Mutational analysis of a minibinder against a DUF3630 family protein

The target is a DUF3630 family protein from Bacteroidota.

Target sequence: MCYNLKTPNGGTEAVIDDNCGVSKFYAIAQTLANDLQVRFLNQVDETESLNWDFKYKDELLTLHFSMFNGVSIIPSGYNTHNVMEVANFLQKRVY

Starting binder sequence: SEEKVEKAVVKLRERKYKKRENGKEKYVALAKVEFPKSEEEAEEKIPIIIEEILKTFKVKKLEITVLEAEFEGEERYRLNAEIELEQ

The two are predicted to dock like this:
Amino acid sequence: MCYNLKTPNGGTEAVIDDNCGVSKFYAIAQTLANDLQVRFLNQVDETESLNWDFKYKDELLTLHFSMFNGVSIIPSGYNTHNVMEVANFLQKRVY
Amino acid sequence: SEEKVEKAVVKLRERKYKKRENGKEKYVALAKVEFPKSEEEAEEKIPIIIEEILKTFKVKKLEITVLEAEFEGEERYRLNAEIELEQ
């Protein structure tokens, strides 16, 4: 189920799948690279989370994995247009 | 509306992992539930979630968090449970 979470600073986190393992994060990253031609810039891998940055239409977005959120996308600001475009694109795909 | 109230089947998703916190190791399980449509509904489900957690796990410590969410323009709530297990 895809939905938005309100972050503590008032921003938005677009949750793609909150019921998945890390393998779905990698599958989604592959889909973004192959189908949306994104390039992952800053890849931060930690024990319980992954945060991979990419540009989409000149906005920096983050593909995020955590135990609580599963796979999500976080915009760099308060505008949600681009993050929702990417989220809708991903909902239409099988992983 | 009365049919939507609940014998909510709490669907727990167990993710067990070791976590180091303040110099101590503990086993942690995560549980999630479906999205209540109001904060009041979320709070009404907490005792049900606790009962299911206690039936499912040997619990040492339990923390439940209520997060604000939005689905298709509608306000929703997500309940997270972080469960510290006994050995």
């Amino acid at each position: 189920m895809c939905y938005n979470l309100k972050t503590p600073n008032g921003g938005t986190e677009a949750v793609i799948d909150d019921n998945c393992g890390v393998s779905k994060f990698y599958a989604i990253a592959q889909t973004l690279a192959n189908d949306l031609q994104v390039r992952f810039l800053n890849q931060v891998d930690e024990t319980e989370s992954l945060n991979w940055d990419f540009k989409y239409k000149d906005e920096l977005l983050t593909l995020h994995f955590s135990m609580f959120n599963g796979v999500s996308i976080i915009p760099s600001g308060y505008n949600t247009h681009n993050v929702m475009e990417v989220a809708n694109f991903l909902q239409k795909r099988v992983y | 509306s009365e049919e939507k109230v609940e014998k909510a089947v709490v669907k727990l998703r167990e993710r067990k992992y070791k976590k180091r916190e303040n110099g101590k190791e503990k086993y942690v399980a995560l549980a999630k539930v479906e999205f209540p449509k109001s904060e009041e509904e979320a709070e009404e489900k907490i005792p049900i979630i606790i009962e299911e957690i206690l039936k499912t796990f040997k619990v040492k410590k339990l923390e439940i968090t209520v997060l604000e969410a939005e689905f298709e323009g509608e306000e929703r709530y997500r309940l997270n449970a972080e469960i510290e297990l006994e050995q």

All structures and binding outcomes described here are computed predictions, not measurements.

The first variant, F35T, is predicted to bind worse than the starting design, which remains the incumbent, or best design so far. Phe35, on the binder's second strand, rests against target Met1 and Tyr3. With threonine the binder cannot be placed reliably, suggesting that a small polar side chain fails to replace that aromatic cover.

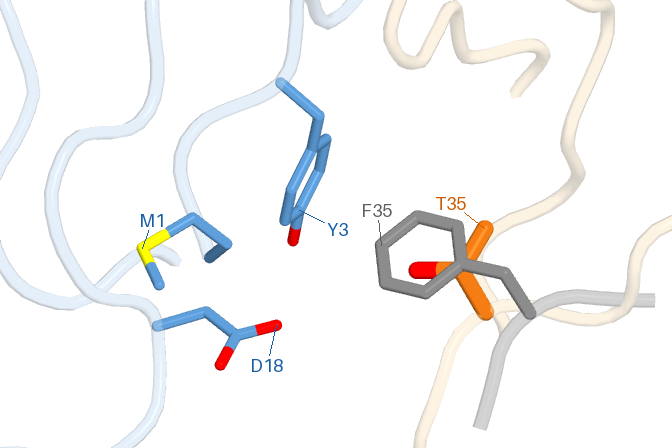
F35T beside target Met1, Tyr3 and Asp18, with the old side chain gray, the new one orange and target residues blue. The close-ups each come from a single predicted structure, whose polar contacts are dashed; the text counts only contacts that most of the models share.

In the computational screen, Y17F/E68Y/E70R/E82D is predicted to weaken binding. In the incumbent, binder Glu68 and Glu70 pair their backbones with target Lys6 and Asn4, and Glu68 adds a salt bridge to that lysine. Binder Tyr17 and Glu82 touch target Met67 and Phe68, respectively. The variant yields no dependable complex, and no single mutation can be blamed.

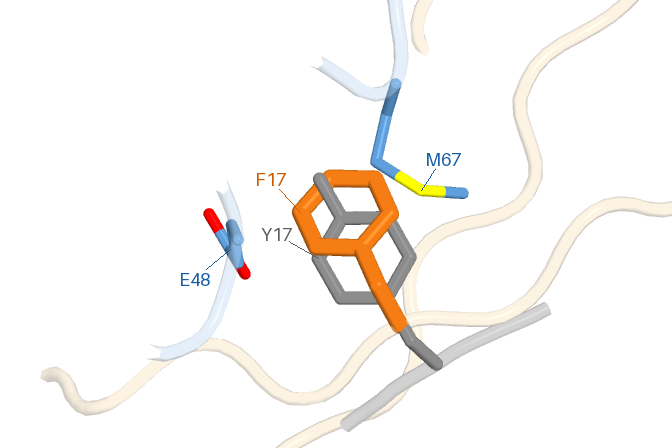
Y17F near target Glu48 and Met67, with the variant superimposed on the earlier pose.

For the F71Q variant, predicted affinity holds steady, and the incumbent stays. Phe71, on the binder's third strand, lies against target Met1, Cys2 and Tyr3. Glutamine keeps the tyrosine contact and hydrogen bonds to the target Cys2 backbone, which may offset contacts lost here and elsewhere.

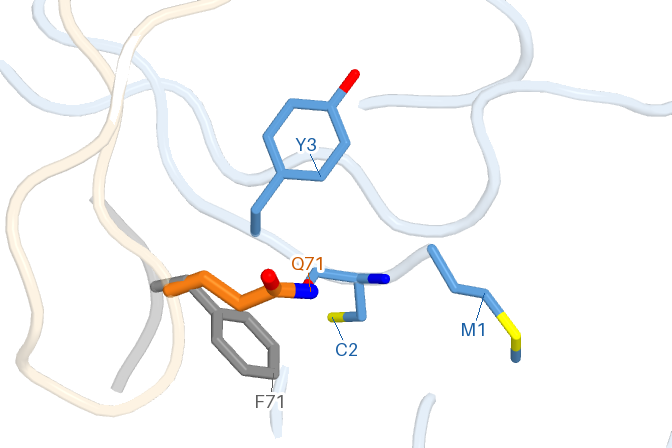
F71Q with target Met1, Cys2 and Tyr3.

The result for L30R is that predicted binding deteriorates. Leu30, on the binder's second strand, meets target Phe68. Arginine leaves the binding mode uncertain, possibly because a long, charged side chain fits poorly against this hydrophobic ring.

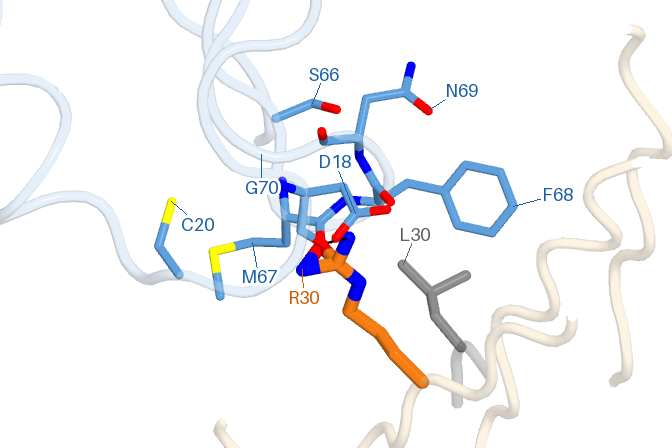
L30R near target Asp18, Met67, Phe68 and Asn69.

Against the incumbent, N80D is predicted to bind better, and it is carried forward. Both side chains, on the binder's fourth strand, contact target Phe68. The differences lie elsewhere: binder Arg13 gains hydrogen bonds to the backbones of target Asp18 and Met67, while binder Arg15 loses its bond to the latter. The new negative charge may help orient nearby basic side chains.

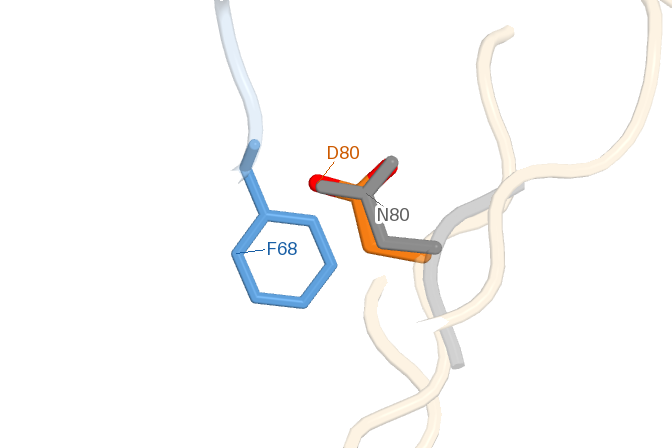
N80D beside target Phe68.

The screen predicts that A31D/F35L/A69S/R78Q greatly weakens binding. In the incumbent, Arg78 on the binder's fourth strand hydrogen bonds to target Tyr3 and Asn69 and lies along target Tyr3 and Leu5. Binder Phe35 also meets that tyrosine, while both alanines only graze the target. No reliable complex emerges. Disruption around target Tyr3 is a plausible cause, but the four effects cannot be separated.

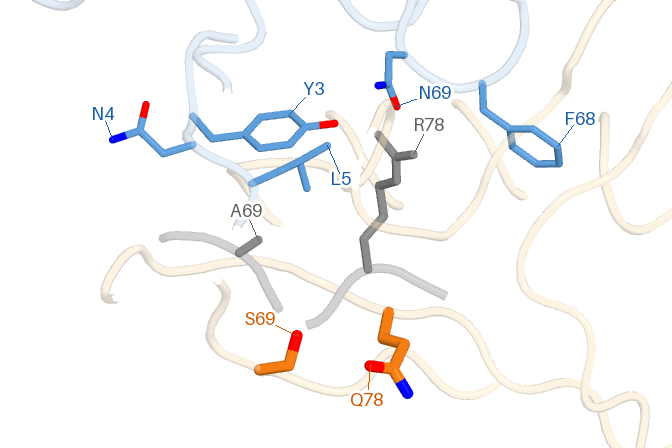
R78Q and A69S, superimposed on the earlier pose, with target Tyr3, Leu5, Phe68 and Asn69.

For the F71R variant, predicted affinity improves, making it the incumbent. Arginine gives up the phenylalanine's contact with target Met1, keeps that with target Tyr3, and forms a salt bridge to target Asp18. Its long stem and charged tip appear to suit a ring next to an acid. Binder Glu34 also replaces binder Phe35 against the tyrosine and hydrogen bonds to it, though close to the like charge of target Asp18.

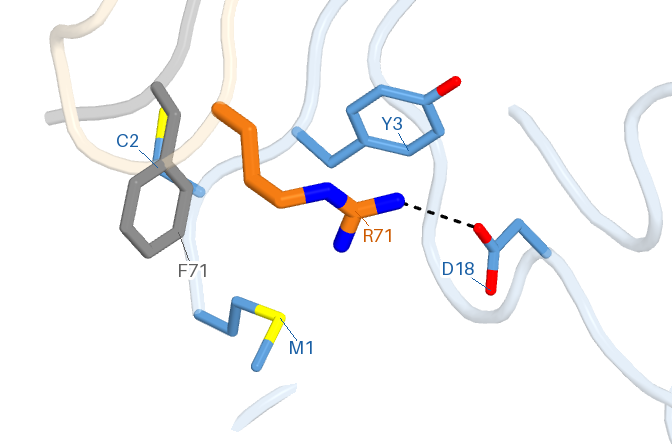
F71R with target Met1, Cys2, Tyr3 and Asp18.

The finding for R71Y is a decline in predicted binding. Tyrosine spreads over target Met1, Cys2 and Tyr3 but forfeits the salt bridge, and binder Arg13 loses contacts with target Asp18 and Asn19. In this background, charge at binder position 71 seems more useful than broader aromatic contact.

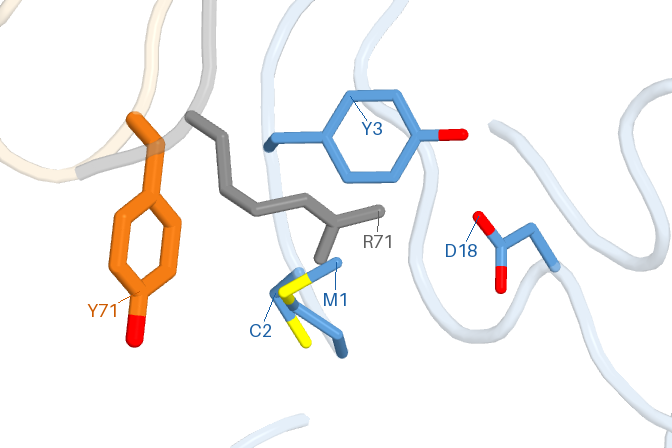
R71Y with target Met1, Cys2, Tyr3 and Asp18.

Relative to the incumbent, R20E is predicted to bind worse. Neither residue at this position on the binder's first strand makes a persistent target contact. Elsewhere, binder Arg13, Leu30 and Glu34 lose interactions with target Asn19, Met67 and Tyr3, respectively. Direct contacts do not explain the effect of the charge reversal.

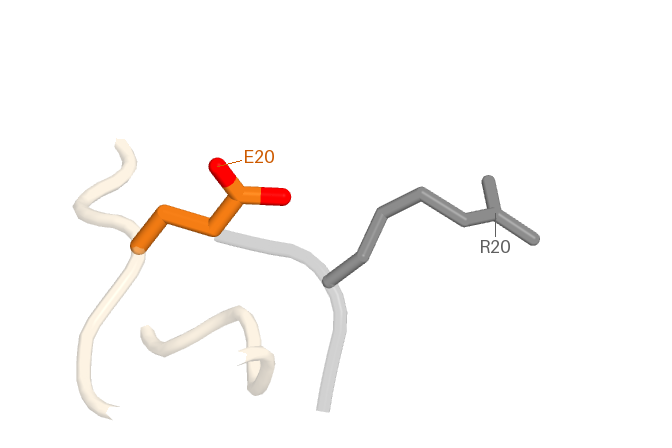
R20E, with the earlier binder superimposed on the new pose and no target residue close enough to draw.

In the screen, R78K is predicted to weaken binding sharply. Lysine touches target Tyr3 and forms a salt bridge with target Asp18, but lacks arginine's hydrogen bonds to target Tyr3 and Asn69 and its contact with target Leu5. Binder Lys32 also loses a hydrogen bond to the target Asp18 backbone. The new charge pair apparently cannot make up for these losses.

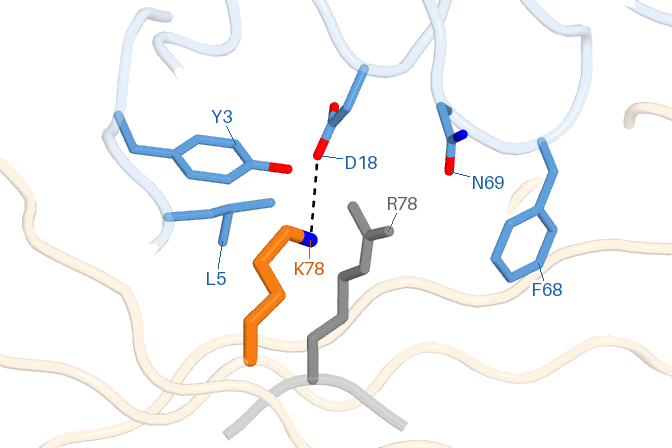
R78K among target Tyr3, Leu5, Asp18, Phe68 and Asn69.

For the R13Y/E70Y/R71K/E72R variant, predicted affinity falls steeply. In the incumbent, binder Arg13 hydrogen bonds to target Asp18, Asn19 and Met67, and binder Arg71 supplies its salt bridge. Binder Glu70 and the loop residue Glu72 pair with the backbones of target Asn4 and Cys2. The variant has no well-defined placement, perhaps because several polar anchors are disturbed together.

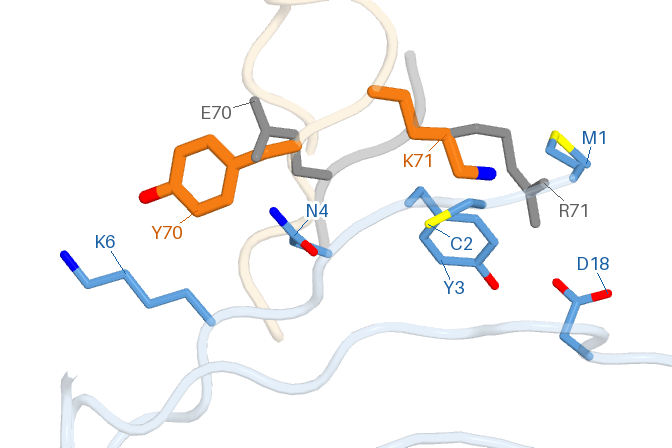
R71K and E70Y near target Cys2, Tyr3, Asn4, Lys6 and Asp18.

The outcome for E34F is weaker predicted binding. Replacing Glu34, on the binder's second strand, removes a like charge near target Asp18, but also the hydrogen bond and packing with target Tyr3. The phenylalanine finds no lasting contact in exchange, and binder Arg71 loses its salt bridge.

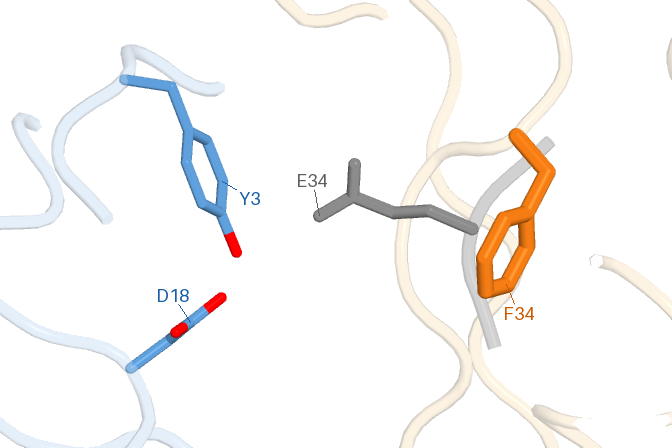
E34F with target Tyr3 and Asp18.

Compared with the incumbent, L30A/E34F/R76F/R78K is predicted to bind better, and all four mutations are carried forward. Binder Phe34 now covers target Met1 and Tyr3, and Phe76 on the fourth strand reaches the same tyrosine, where Arg76 had no stable contact. Binder Lys78 preserves arginine's interactions with target Tyr3, Leu5 and Asn69 and bonds to the target Phe68 backbone. Binder Ala30 still touches target Phe68 but no longer reaches target Met67. The salt bridge from binder Arg71 to target Asp18 gives way to one from binder Lys32, and binder Leu67 meets target Leu5.

Two mutations that are unfavorable alone thus belong to a favorable combination. The paired phenylalanines may form a shared surface for the target tyrosine, although this variant isolates no individual contribution.

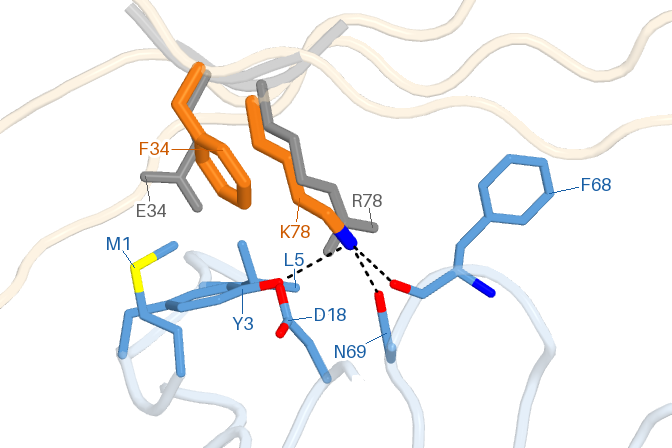
R78K and E34F with target Met1, Tyr3, Leu5, Asp18, Phe68 and Asn69.

The screen predicts that F34N weakens binding. Asparagine does not maintain the ring's contacts with target Met1 and Tyr3, and binder Lys32 lets go of target Asp18, which pairs with binder Lys78 instead. This supports a contribution from hydrophobic packing by binder Phe34 in the new background.

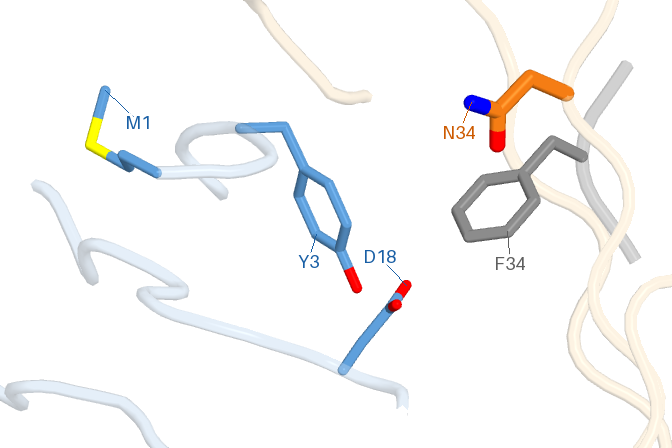
F34N with target Met1, Tyr3 and Asp18.

For the A69F variant, predicted affinity declines severely. Ala69, on the binder's third strand, only brushes target Tyr3, Asn4 and Leu5. Phenylalanine makes fuller contact with target Tyr3 and Leu5, but binder Leu67 loses that leucine and binder Arg15 loses target Cys20 and Met67. Bulk between the two backbone-pairing residues may wedge other parts of the interface apart.

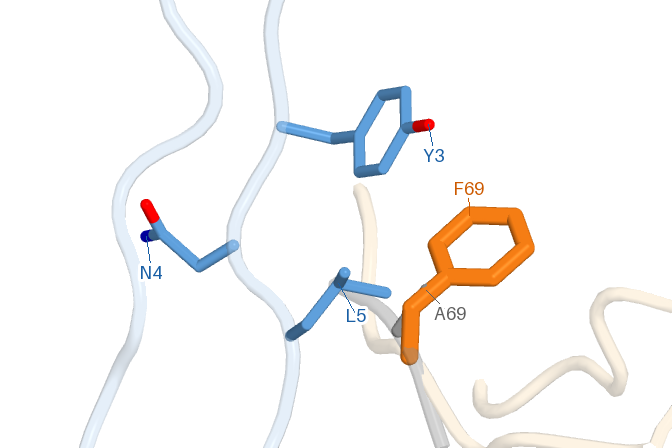
A69F beside target Tyr3, Asn4 and Leu5.

The result for K78R is that predicted binding holds steady, so the incumbent keeps lysine. Both residues hydrogen bond to target Tyr3 and Asn69 and lie against target Tyr3 and Leu5. Given the earlier penalty for lysine, what seems to matter is whether the surroundings let the side chain make these interactions.

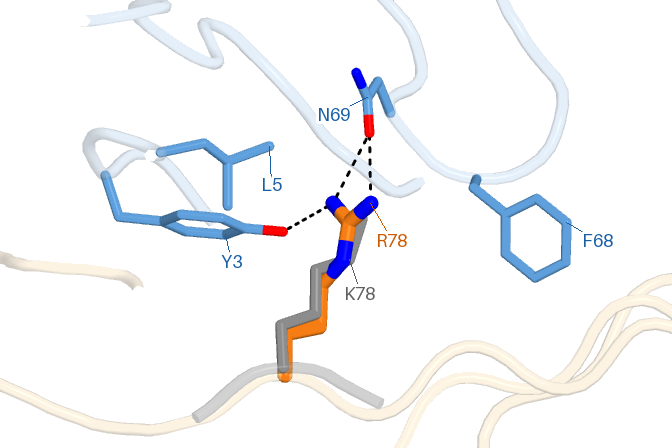
K78R among target Tyr3, Leu5, Phe68 and Asn69.

Against the incumbent, R15D/R20M/F34L/A69L is predicted to bind far worse. Binder Asp15 lacks arginine's hydrogen bond to the target Cys20 backbone and its contact with target Met67, while binder Met20 does not engage the target. Binder Leu34 keeps target Met1 but misses target Tyr3. Binder Leu69 presses on target Tyr3 and Leu5, and binder Leu67 again loses its contact. The resemblance to A69F suggests crowding, though the other mutations may contribute.

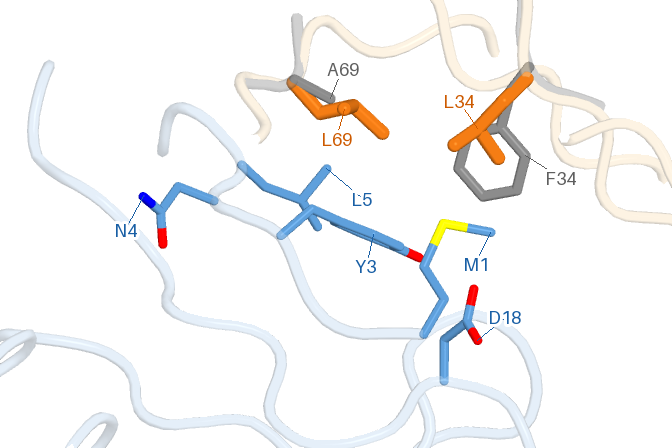
F34L and A69L with target Met1, Tyr3, Asn4, Leu5 and Asp18.

In the screen, F34E/A42L/F76R/D80N is predicted to weaken binding greatly. The reversions at binder positions 34 and 76 strip two rings from target Tyr3, and the glutamate again approaches the like charge of target Asp18. Binder Asn80 still touches target Phe68, and position 42, in the binder's second helix, has no regular contact before or after. Lost aromatic packing is a likely explanation, but it is not isolated.

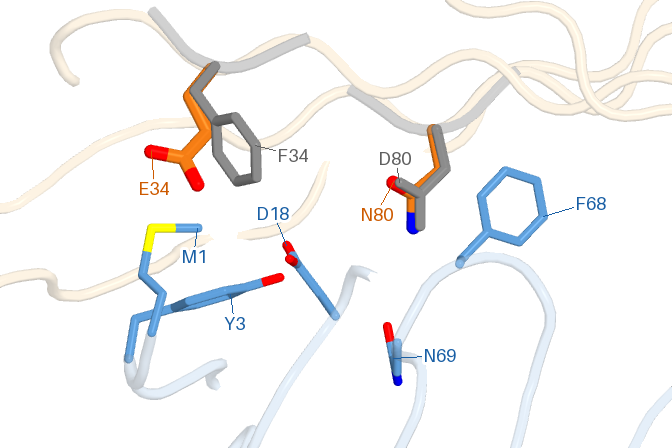
F34E and D80N with target Met1, Tyr3, Asp18, Phe68 and Asn69.

The best design overall carries L30A/E34F/F71R/R76F/R78K/N80D. It is predicted to bind far better than the starting design, and its interface is modelled with confidence.

Final binder sequence: SEEKVEKAVVKLRERKYKKRENGKEKYVAAAKVFFPKSEEEAEEKIPIIIEEILKTFKVKKLEITVLEAEREGEEFYKLDAEIELEQ

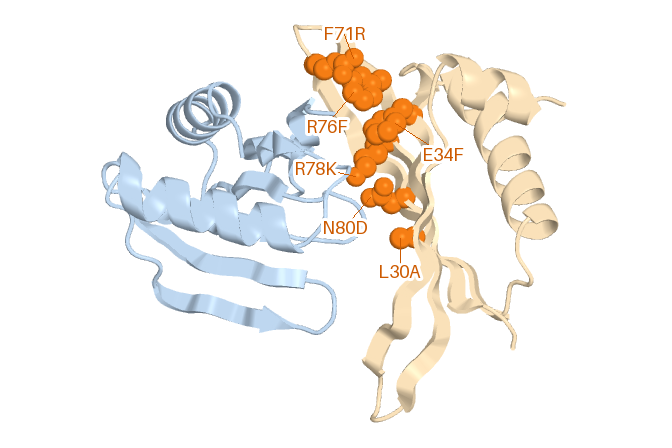
The final complex, with the target pale blue, the binder pale orange and side chains that differ from the start as orange spheres.

The predictions favor a binder whose third strand pairs with target Lys6 and Asn4 through Glu68 and Glu70, with Leu67 resting on target Leu5. Target Tyr3 is the center of side-chain packing, surrounded by aromatic rings at binder positions 34 and 76 and arginine at 71. Binder position 78 calls for a long basic residue that hydrogen bonds to target Tyr3 and Asn69. Arginine does so in both backgrounds compared, and lysine only in the final one.

Along the target's loops, the favored design offers Arg13 and Lys32 to the acidic target Asp18, Arg15 to the target Cys20 backbone, and Arg15 and Tyr17 to target Met67. Target Phe68 is met by a nonpolar residue at binder position 30 and by aspartate, in preference to asparagine, at 80. The predictions argue against bulk at binder position 69, arginine at 30, glutamate at 20, and removing cover from target Tyr3. They also favor judging substitutions around that tyrosine in combination, since their effects depend on the rest of the binder.